# Refining a minibinder against a Propionibacteriales effector-binding domain

The surface this binder covers combines a helical stretch with neighboring loops and strands. Aliphatic, aromatic and proline side chains lie there among several acidic ones. The target is an effector-binding domain-containing protein from Propionibacteriales, possibly just one domain of it, and the binder is a 73-residue miniprotein.

Target sequence: MSDTTSPTYAVVRRPARPAVTVTRTVTMATLHEMADAVPPLLDWLTAHGRVPAGPPFLRYLVIDMAADMVVQAGVPVDTPVEGDEHVEPDELPAGDYLTTVHVGPYEGLYGATGALLAYAGRQGLKLDHHPSDAGDVWVSRLEWYETDLLVEPDPARWTTRLEMKLA

Starting binder: MSYEERKEIFIKLKSAYKEARKEGKSFGKIDFSEYLSPEDLKDVKELFGGYEPNSILFRLTLLNLYYFYKLKR

Backbone model:
Amino acid sequence: MSDTTSPTYAVVRRPARPAVTVTRTVTMATLHEMADAVPPLLDWLTAHGRVPAGPPFLRYLVIDMAADMVVQAGVPVDTPVEGDEHVEPDELPAGDYLTTVHVGPYEGLYGATGALLAYAGRQGLKLDHHPSDAGDVWVSRLEWYETDLLVEPDPARWTTRLEMKLA
Amino acid sequence: MSYEERKEIFIKLKSAYKEARKEGKSFGKIDFSEYLSPEDLKDVKELFGGYEPNSILFRLTLLNLYYFYKLKR
């Protein structure tokens, strides 16, 4: 068996998950700005006496690889916050999510996402998205960056959780 | 590059990032050549297959180094 390291795919029911977010329209060339948006969210939480409930995430709301995308950067919290001019209160929708964990460097995320989409197709799973003039609109499509790099500096062992809500 | 060499580079990147933030630089405007020796910058280039400061891949690394540092405080 040549694929003992093959991804494991699962459908997991998730509750509504409160978060603080920032949402921006970006392109592939400026997507990196969304990673930069997370440290200020964490600093905001600290300043308001809150701690994160889990790892940081990116959420892809509208995808068009050749044009504009709408992306959220987010930090989950245990209970809803009251936002301000800097930080949006948000909530990841409850429902069933197709999930996988990518093990390896971030360069592999594009391929891992393709494999997740292909798995959904093979299984007949209906992902919660639809085409539009602005691009492919996704209800909840998430990347969670889980590994503390100072604890695990080998990129081959990093974990990134991918989640896509089912319709 | 060895496990210990990677860890040392990540520690140096985190320290440079923290120093730049104390100086008021925005998270997206940090020029790491101002905070890293030429030798260290060479190691960063080796680790990432080149130095692409505005790549999503590099910026996710910096996010992670900052995020988990703050969680441990």
């Amino acid at each position: 068996m040549s694929d003992t390291t093959s991804p494991t795919y699962a459908v997991v029911r998730r509750p509504a998950r409160p978060a603080v977010t920032v949402t921006r329209t970006v392109t592939m060339a400026t997507l990196h700005e969304m990673a930069d948006a997370v440290p200020p969210l964490l600093d905001w939480l600290t300043a308001h006496g809150r701690v994160p409930a889990g790892p940081p995430f990116l959420r892809y709301l509208v995808i068009d690889m050749a044009a504009d995308m709408v992306v959220q950067a987010g930090v989950p919290v245990d209970t809803p916050v009251e936002g301000d001019e800097h930080v949006e209160p948000d909530e990841l929708p409850a429902g069933d999510y197709l999930t996988t964990v990518h093990v390896g460097p971030y360069e592999g995320l594009y391929g891992a996402t393709g494999a997740l989409l292909a798995y959904a197709g093979r299984q007949g799973l209906k992902l919660d998205h639809h085409p539009s003039d602005a691009g492919d609109v996704w209800v909840s499509r998430l990347e969670w960056y889980e590994t503390d790099l100072l604890v695990e500096p080998d990129p081959a062992r990093w974990t990134t959780r991918l989640e896509m809500k089912l319709a | 590059m060895s496990y210990e060499e990677r860890k040392e580079i990540f520690i140096k990147l985190k320290s440079a990032y923290k120093e730049a933030r104390k100086e008021g630089k925005s998270f997206g405007k940090i020029d790491f050549s101002e905070y890293l020796s030429p030798e260290d910058l060479k190691d960063v280039k080796e680790l990432f297959g080149g130095y692409e400061p505005n790549s999503i891949l590099f910026r996710l690394t910096l996010l992670n180094l900052y995020y988990f540092y703050k969680l441990k405080r």

All structures and binding outcomes here are computer predictions, not measurements. Each candidate carries one or more edits to the binder and is compared with the reference, the best design so far.

## 1. p.Tyr51Leu

Binder Tyr51 lies in a loop and has no steady contact with the target. Replacing it with leucine is strongly disfavored by the calculation, and the candidate has no reliable pose. The contacts do not explain this, though the aromatic ring may support the loop's shape.

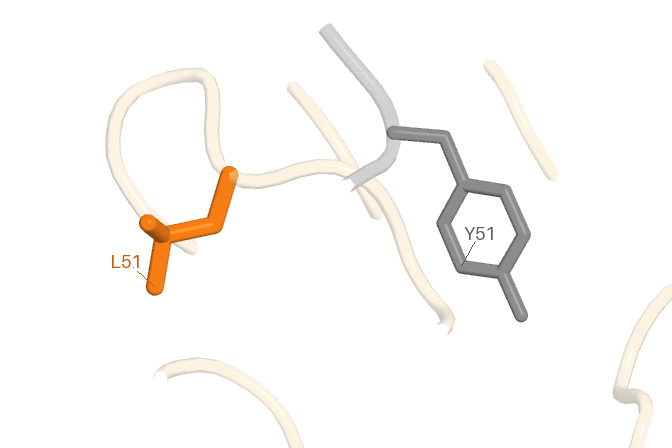
The p.Tyr51Leu edit laid onto the earlier pose, with the old side chain gray and the new one orange; target residues, blue in these close-ups, are too distant to be drawn. Only one of the repeated predictions is pictured each time, with dashes for its possible hydrogen bonds; some don't hold up in repeat predictions, and the text doesn't count them.

## 2. p.Phe27Gln/p.Leu63Met/p.Tyr67Trp

The binder's loop residue Phe27 rests on target Asp36, Pro39 and Pro40. In helix 3, Leu63 meets target Ala35, Val38, Pro39 and Pro56, while Tyr67 lies against a proline-rich patch and hydrogen-bonds to the target's Gly54 backbone.

Predicted affinity decreases, and the binder's placement becomes uncertain. Tryptophan may fit poorly where tyrosine sat, or glutamine may give up useful packing; the effects cannot be separated.

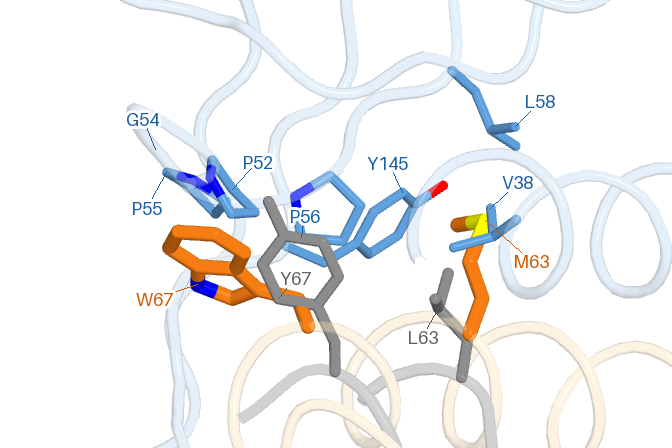
The p.Tyr67Trp and p.Leu63Met edits with target Val38, Pro52, Gly54, Pro55, Pro56 and Tyr145.

## 3. p.Ser26Lys/p.Ile56Thr

Binder Ser26 is a loop residue without a steady partner, and Ile56, in helix 3, touches target Leu31 and His32. The pair is predicted to diminish binding sharply, with no dependable pose. The smaller, more polar threonine may weaken a hydrophobic contact that this reference relies on.

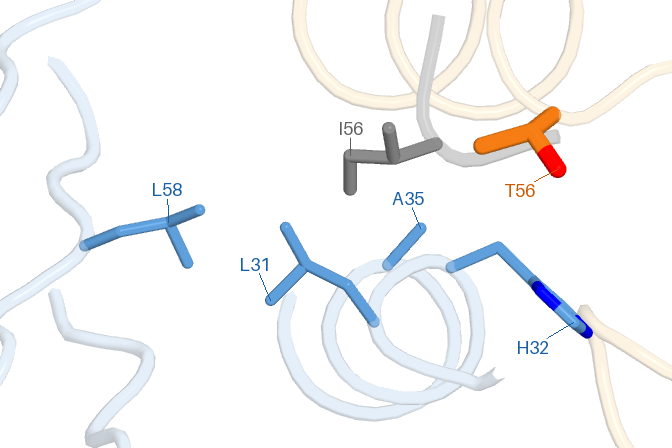
The p.Ile56Thr edit with target Leu31, His32, Ala35 and Leu58.

## 4. p.Leu63Met

Here the only edit is at binder Leu63, which sits against target Ala35, Val38, Pro39 and Pro56. It is predicted to be beneficial, and the candidate becomes the reference.

Met63 gives up target Pro39 but reaches Tyr145. Its longer, unbranched chain probably follows this hydrophobic pocket better. The result also points to the other edits as the trouble in candidate 2.

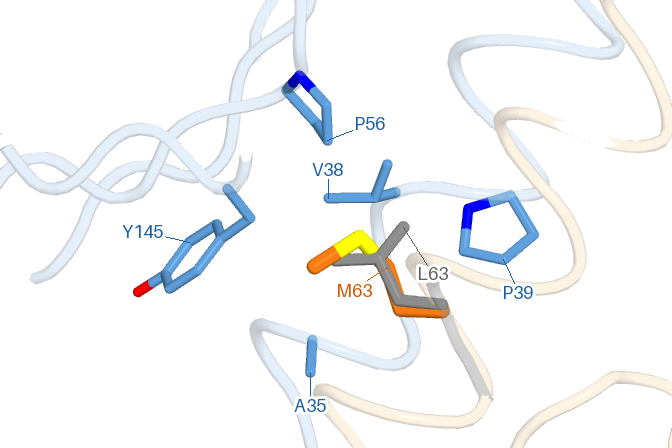
The p.Leu63Met edit with target Ala35, Val38, Pro39, Pro56 and Tyr145.

## 5. p.Phe27Ile/p.Met63Phe/p.Leu71Met

In the reference, binder Phe27 touches target Pro39, Met63 occupies its pocket, and Leu71, late in helix 3, touches target Pro52. With these edits, predicted affinity decreases greatly.

Ile27 moves to target His32, Glu33 and Asp36, Phe63 adds Leu58, and Met71 adds Leu42. The pose shifts, and helix 1 trades some packing on target Pro153 and Leu149 for Leu150. A rigid ring at 63 may displace the binder; new contacts need not mean a better fit.

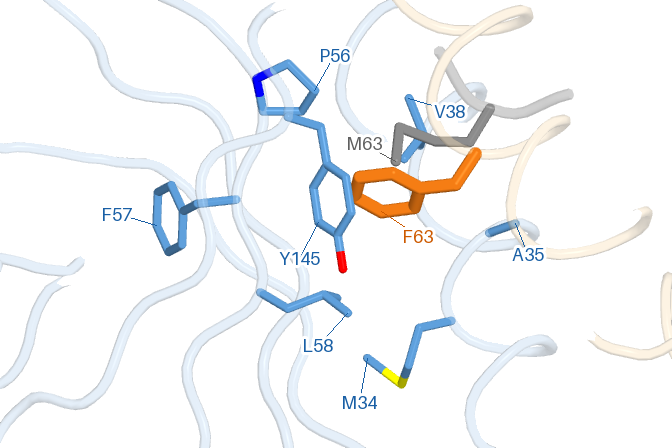
The p.Met63Phe edit with target Ala35, Val38, Pro56, Leu58 and Tyr145.

## 6. p.Tyr3Phe/p.Phe27Gln/p.Asn54Asp

Binder Tyr3, in helix 1, hydrogen-bonds to the target's Val151 backbone and leans on Pro153. In the binder's loops, Phe27 touches target Pro39, and Asn54 packs and makes a backbone hydrogen bond with target His32.

The calculation disfavors this candidate. Phe3 rests on target Leu150 without the hydrogen bond, while Gln27 and Asp54 only graze target Glu33 and His32, respectively. Any of these losses could contribute.

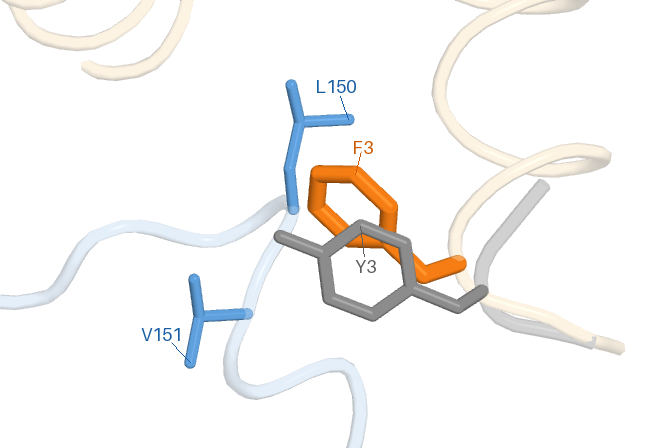
The p.Tyr3Phe edit with target Leu150 and Val151, the old binder laid onto the new pose.

## 7. p.Lys7Arg/p.Lys72Arg

Binder Lys7, in helix 1, lies against target Pro153, and Lys72, at the end of helix 3, forms a salt bridge with target Asp148. Although both edits keep the positive charge, they are predicted to be deleterious together.

Arg72 retains the salt bridge, but Arg7 only brushes target Leu150. Binder Tyr3 and Phe10 also leave target Pro153, so rearrangement of helix 1 is a plausible cause.

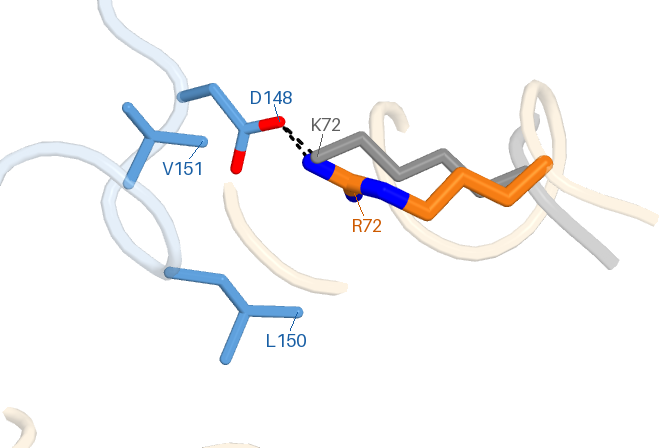
The p.Lys72Arg edit with target Asp148, Leu150 and Val151.

## 8. p.Tyr66Phe/p.Phe68Leu

In binder helix 3, Tyr66 contacts target Pro39 and Leu42 and hydrogen-bonds to Asp43, while Phe68 covers target Glu146, Thr147 and Asp148. Predicted affinity decreases steeply, and no trustworthy pose emerges. One edit removes a hydroxyl and the other a broad, flat ring, and either may be needed here.

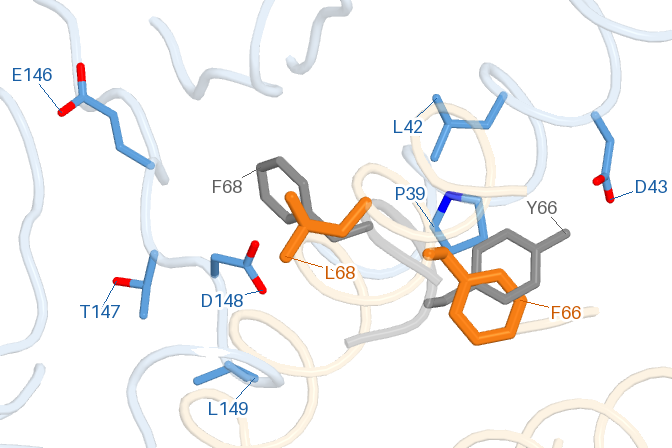
The p.Phe68Leu and p.Tyr66Phe edits with target Pro39, Leu42, Asp43, Glu146, Thr147 and Asp148.

## 9. p.Ser26Lys/p.Ile56Thr/p.Thr61Ile

Binder Ser26 has no steady partner, Ile56 touches target Leu31 and His32, and Thr61, in helix 3, touches target Leu149. The combination is predicted to boost binding, so all three edits enter the reference.

Lys26 also lacks a steady partner, and Thr56 keeps only target His32. Ile61, however, spans target Tyr106, Leu149 and Trp158, a hydrophobic cluster suited to a nonpolar side chain. The pose shifts, bringing binder Tyr3 and Arg6 onto target Leu150. Ile61 is the likeliest source of the gain, but candidate 3 also lacked Met63, so the comparison does not isolate it.

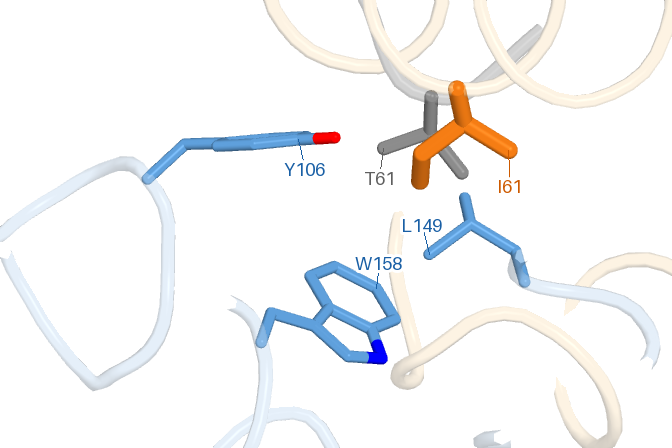
The p.Thr61Ile edit with target Tyr106, Leu149 and Trp158.

## 10. p.Arg6Lys/p.Leu57Pro

Binder Arg6, in helix 1, now hydrogen-bonds to the target's Leu150 backbone and rests on Leu150 and Pro153. Leu57, in helix 3, touches target His32 and Glu107.

This pair is heavily disfavored by the calculation. Lys6 keeps only target Pro153, and Pro57 only Glu107. The lost hydrogen bond may matter, and proline, which lacks a backbone NH, may strain the helix.

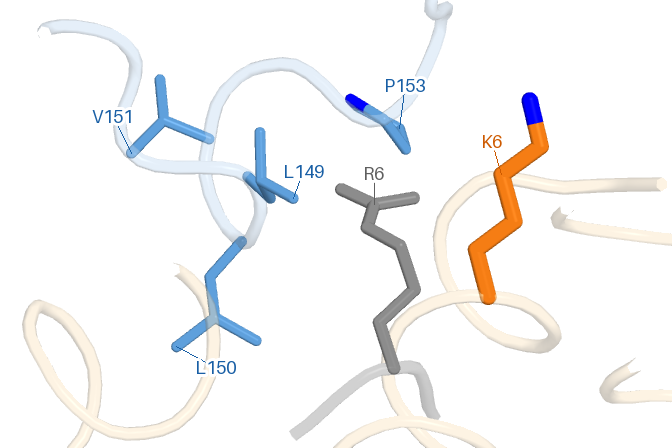
The p.Arg6Lys edit with target Leu149, Leu150, Val151 and Pro153.

## 11. p.Arg21Trp/p.Arg59Met/p.Leu60Glu

Binder Arg21 (helix 1) and Arg59 (helix 3) form salt bridges with target Asp43 and Asp36, respectively. Leu60 nestles among target His32, Tyr106 and Tyr145.

The edits are predicted to be highly deleterious and leave the pose unresolved. They remove positive charges facing an acidic surface and put a carboxylate in an aromatic site, both probably costly.

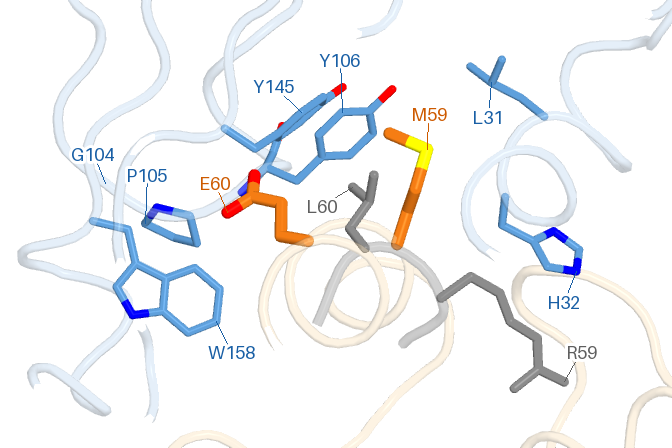
The p.Leu60Glu and p.Arg59Met edits with target Leu31, His32, Tyr106, Tyr145 and Trp158.

## 12. p.Arg6Trp/p.Met63Phe/p.Phe68Thr

Binder Arg6 holds the target's Leu150 backbone, Met63 fills the pocket beside target Val38 and Tyr145, and Phe68 covers target Glu146 to Asp148. Predicted affinity decreases by a wide margin, with no convincing placement. As in candidates 5 and 8, a ring at 63 or a smaller residue at 68 may be at fault, as may the loss of Arg6.

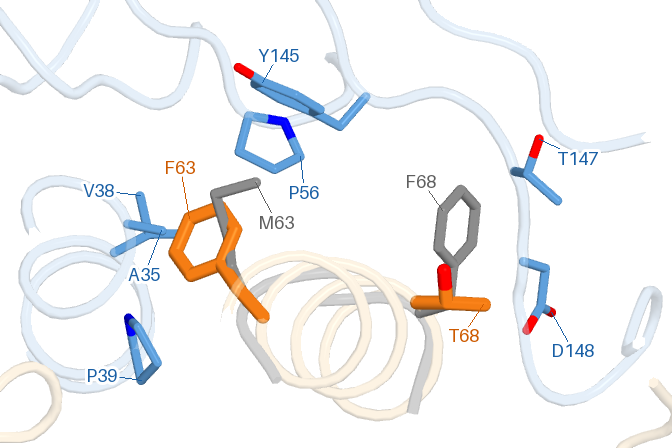
The p.Met63Phe and p.Phe68Thr edits laid onto the earlier pose, with target Ala35, Val38, Pro56, Tyr145, Thr147 and Asp148.

## 13. p.Arg6Gln/p.Phe48Leu/p.Thr56Ile

Binder Arg6 and the loop residue Phe48 both contact target Leu150, while Thr56 touches target His32. The candidate is predicted to diminish binding.

Ile56 regains target Leu31, but Gln6 moves to target Pro153 and Asp154, and Leu48 has no steady partner. Binder Tyr3 also leaves target Leu150, suggesting that release of this leucine outweighs the recovered packing.

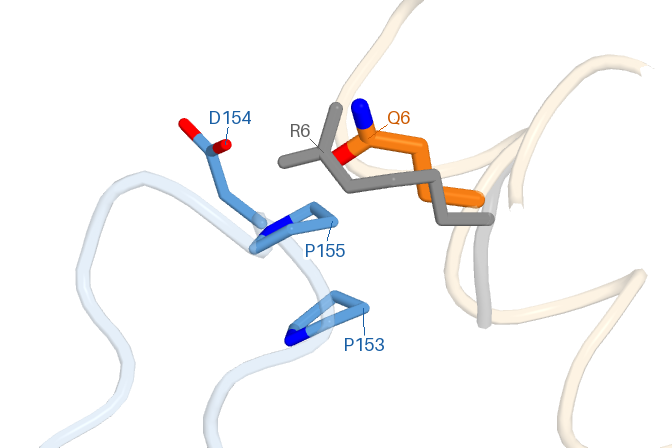
The p.Arg6Gln edit with target Pro153, Asp154 and Pro155, the old binder laid onto the new pose.

## 14. p.Tyr3Phe/p.Arg6Gln/p.Leu57Pro

Binder Tyr3 lies on target Leu150 and Val151, Arg6 bonds to the target's Leu150 backbone, and Leu57 touches target His32 and Glu107. The calculation strongly disfavors the combination.

Phe3 moves to target Ala156, Gln6 loses steady contact, and Pro57 only skims target Tyr106 and Glu107. As in candidate 10, losing Arg6 while introducing proline probably loosens both helices' hold.

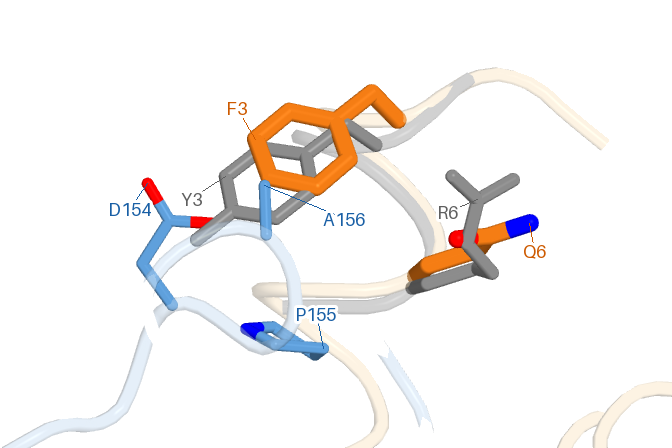
The p.Arg6Gln and p.Tyr3Phe edits with target Asp154, Pro155 and Ala156, the old binder laid onto the new pose.

## 15. p.Tyr3Phe/p.Lys72Arg

Binder Tyr3 rests on target Leu150 and Val151, and Lys72 pairs with target Asp148. Predicted affinity increases, and both edits are carried into the reference.

The new residues keep the same partners, while binder Arg21 loses its salt bridge to target Asp43, so the contacts do not explain the gain. Tyr3 had already lost its hydrogen bond in this pose, which may make the hydroxyl dispensable. Both edits appeared in disfavored candidates, and neither can take sole credit.

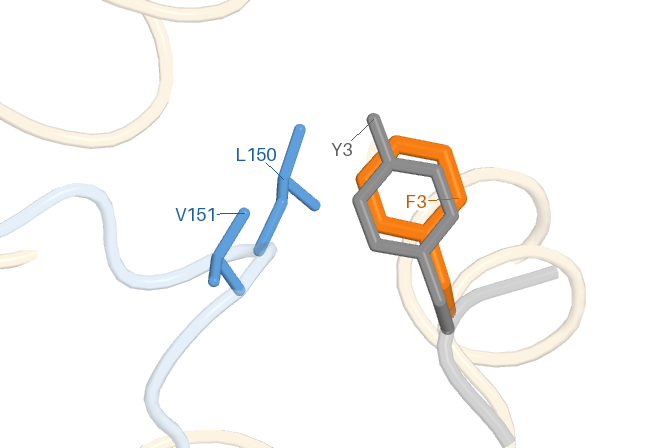
The p.Tyr3Phe edit with target Leu150 and Val151.

## 16. p.Phe27Asp

Binder Phe27 now spreads across target Arg24, Glu33, Met34, Asp36 and Ala37. Aspartate is predicted to be deleterious here, and the reference stands. Asp27 makes only glancing contact with target Glu33 and Asp36. The likely costs are lost ring packing and repulsion between like charges.

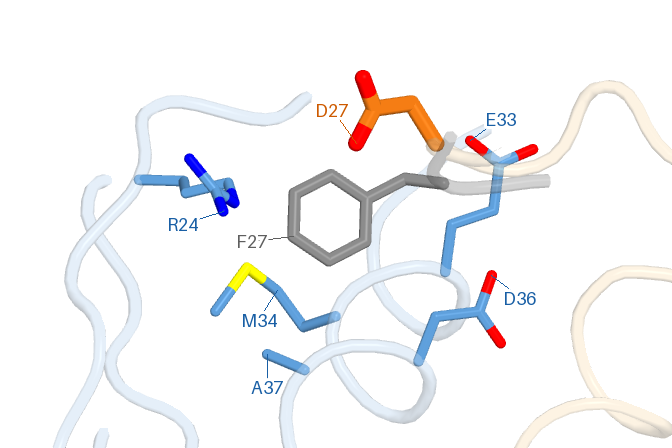
The p.Phe27Asp edit with target Arg24, Glu33, Met34, Asp36 and Ala37.

## What the target wants from a binder

The best design is candidate 15, which carries p.Tyr3Phe/p.Ser26Lys/p.Ile56Thr/p.Thr61Ile/p.Leu63Met/p.Lys72Arg. It is strongly favored over the starting binder by the calculation, and its modelled interface is confident.

Final binder: MSFEERKEIFIKLKSAYKEARKEGKKFGKIDFSEYLSPEDLKDVKELFGGYEPNSTLFRLILMNLYYFYKLRR

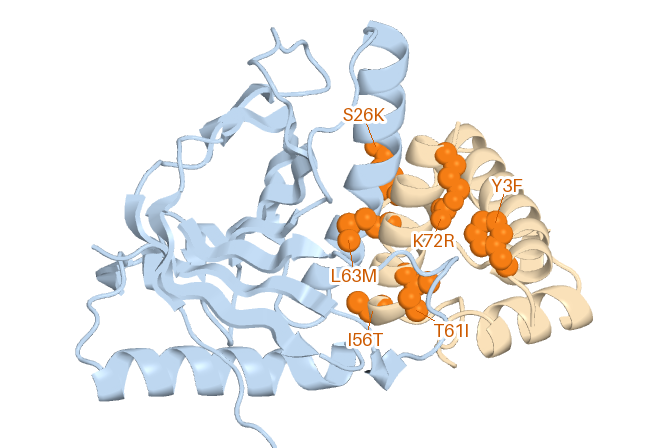
The final complex, with the target pale blue, the binder pale orange and side chains that differ from the start as orange spheres.

The predictions favor a hydrophobic face on binder helix 3: Leu60 and Ile61 against the target's aromatic residues, and flexible Met63 between target Val38 and Tyr145. Further along, they favor keeping Tyr66 and Tyr67, which hydrogen-bond to target Asp43 and Gly54, and the ring of Phe68. Positive side chains at binder positions 59, 70 and 72 complement target Asp36, Asp43 and Asp148.

Outside that helix, binder Phe3, Arg6 and Phe48 gather around target Leu150. The calculation also favors retaining binder Phe27 and Tyr51, the latter contacting target Tyr106, Glu107 and Trp158 in the final model.

The clearest edits to avoid are aspartate at binder position 27 and leucine at 51, each disfavored alone. Proline at 57, glutamate at 60, phenylalanine at 63, smaller residues at 68 and replacements for Arg6 also accompany lower predicted affinity, though they were tried only in combinations.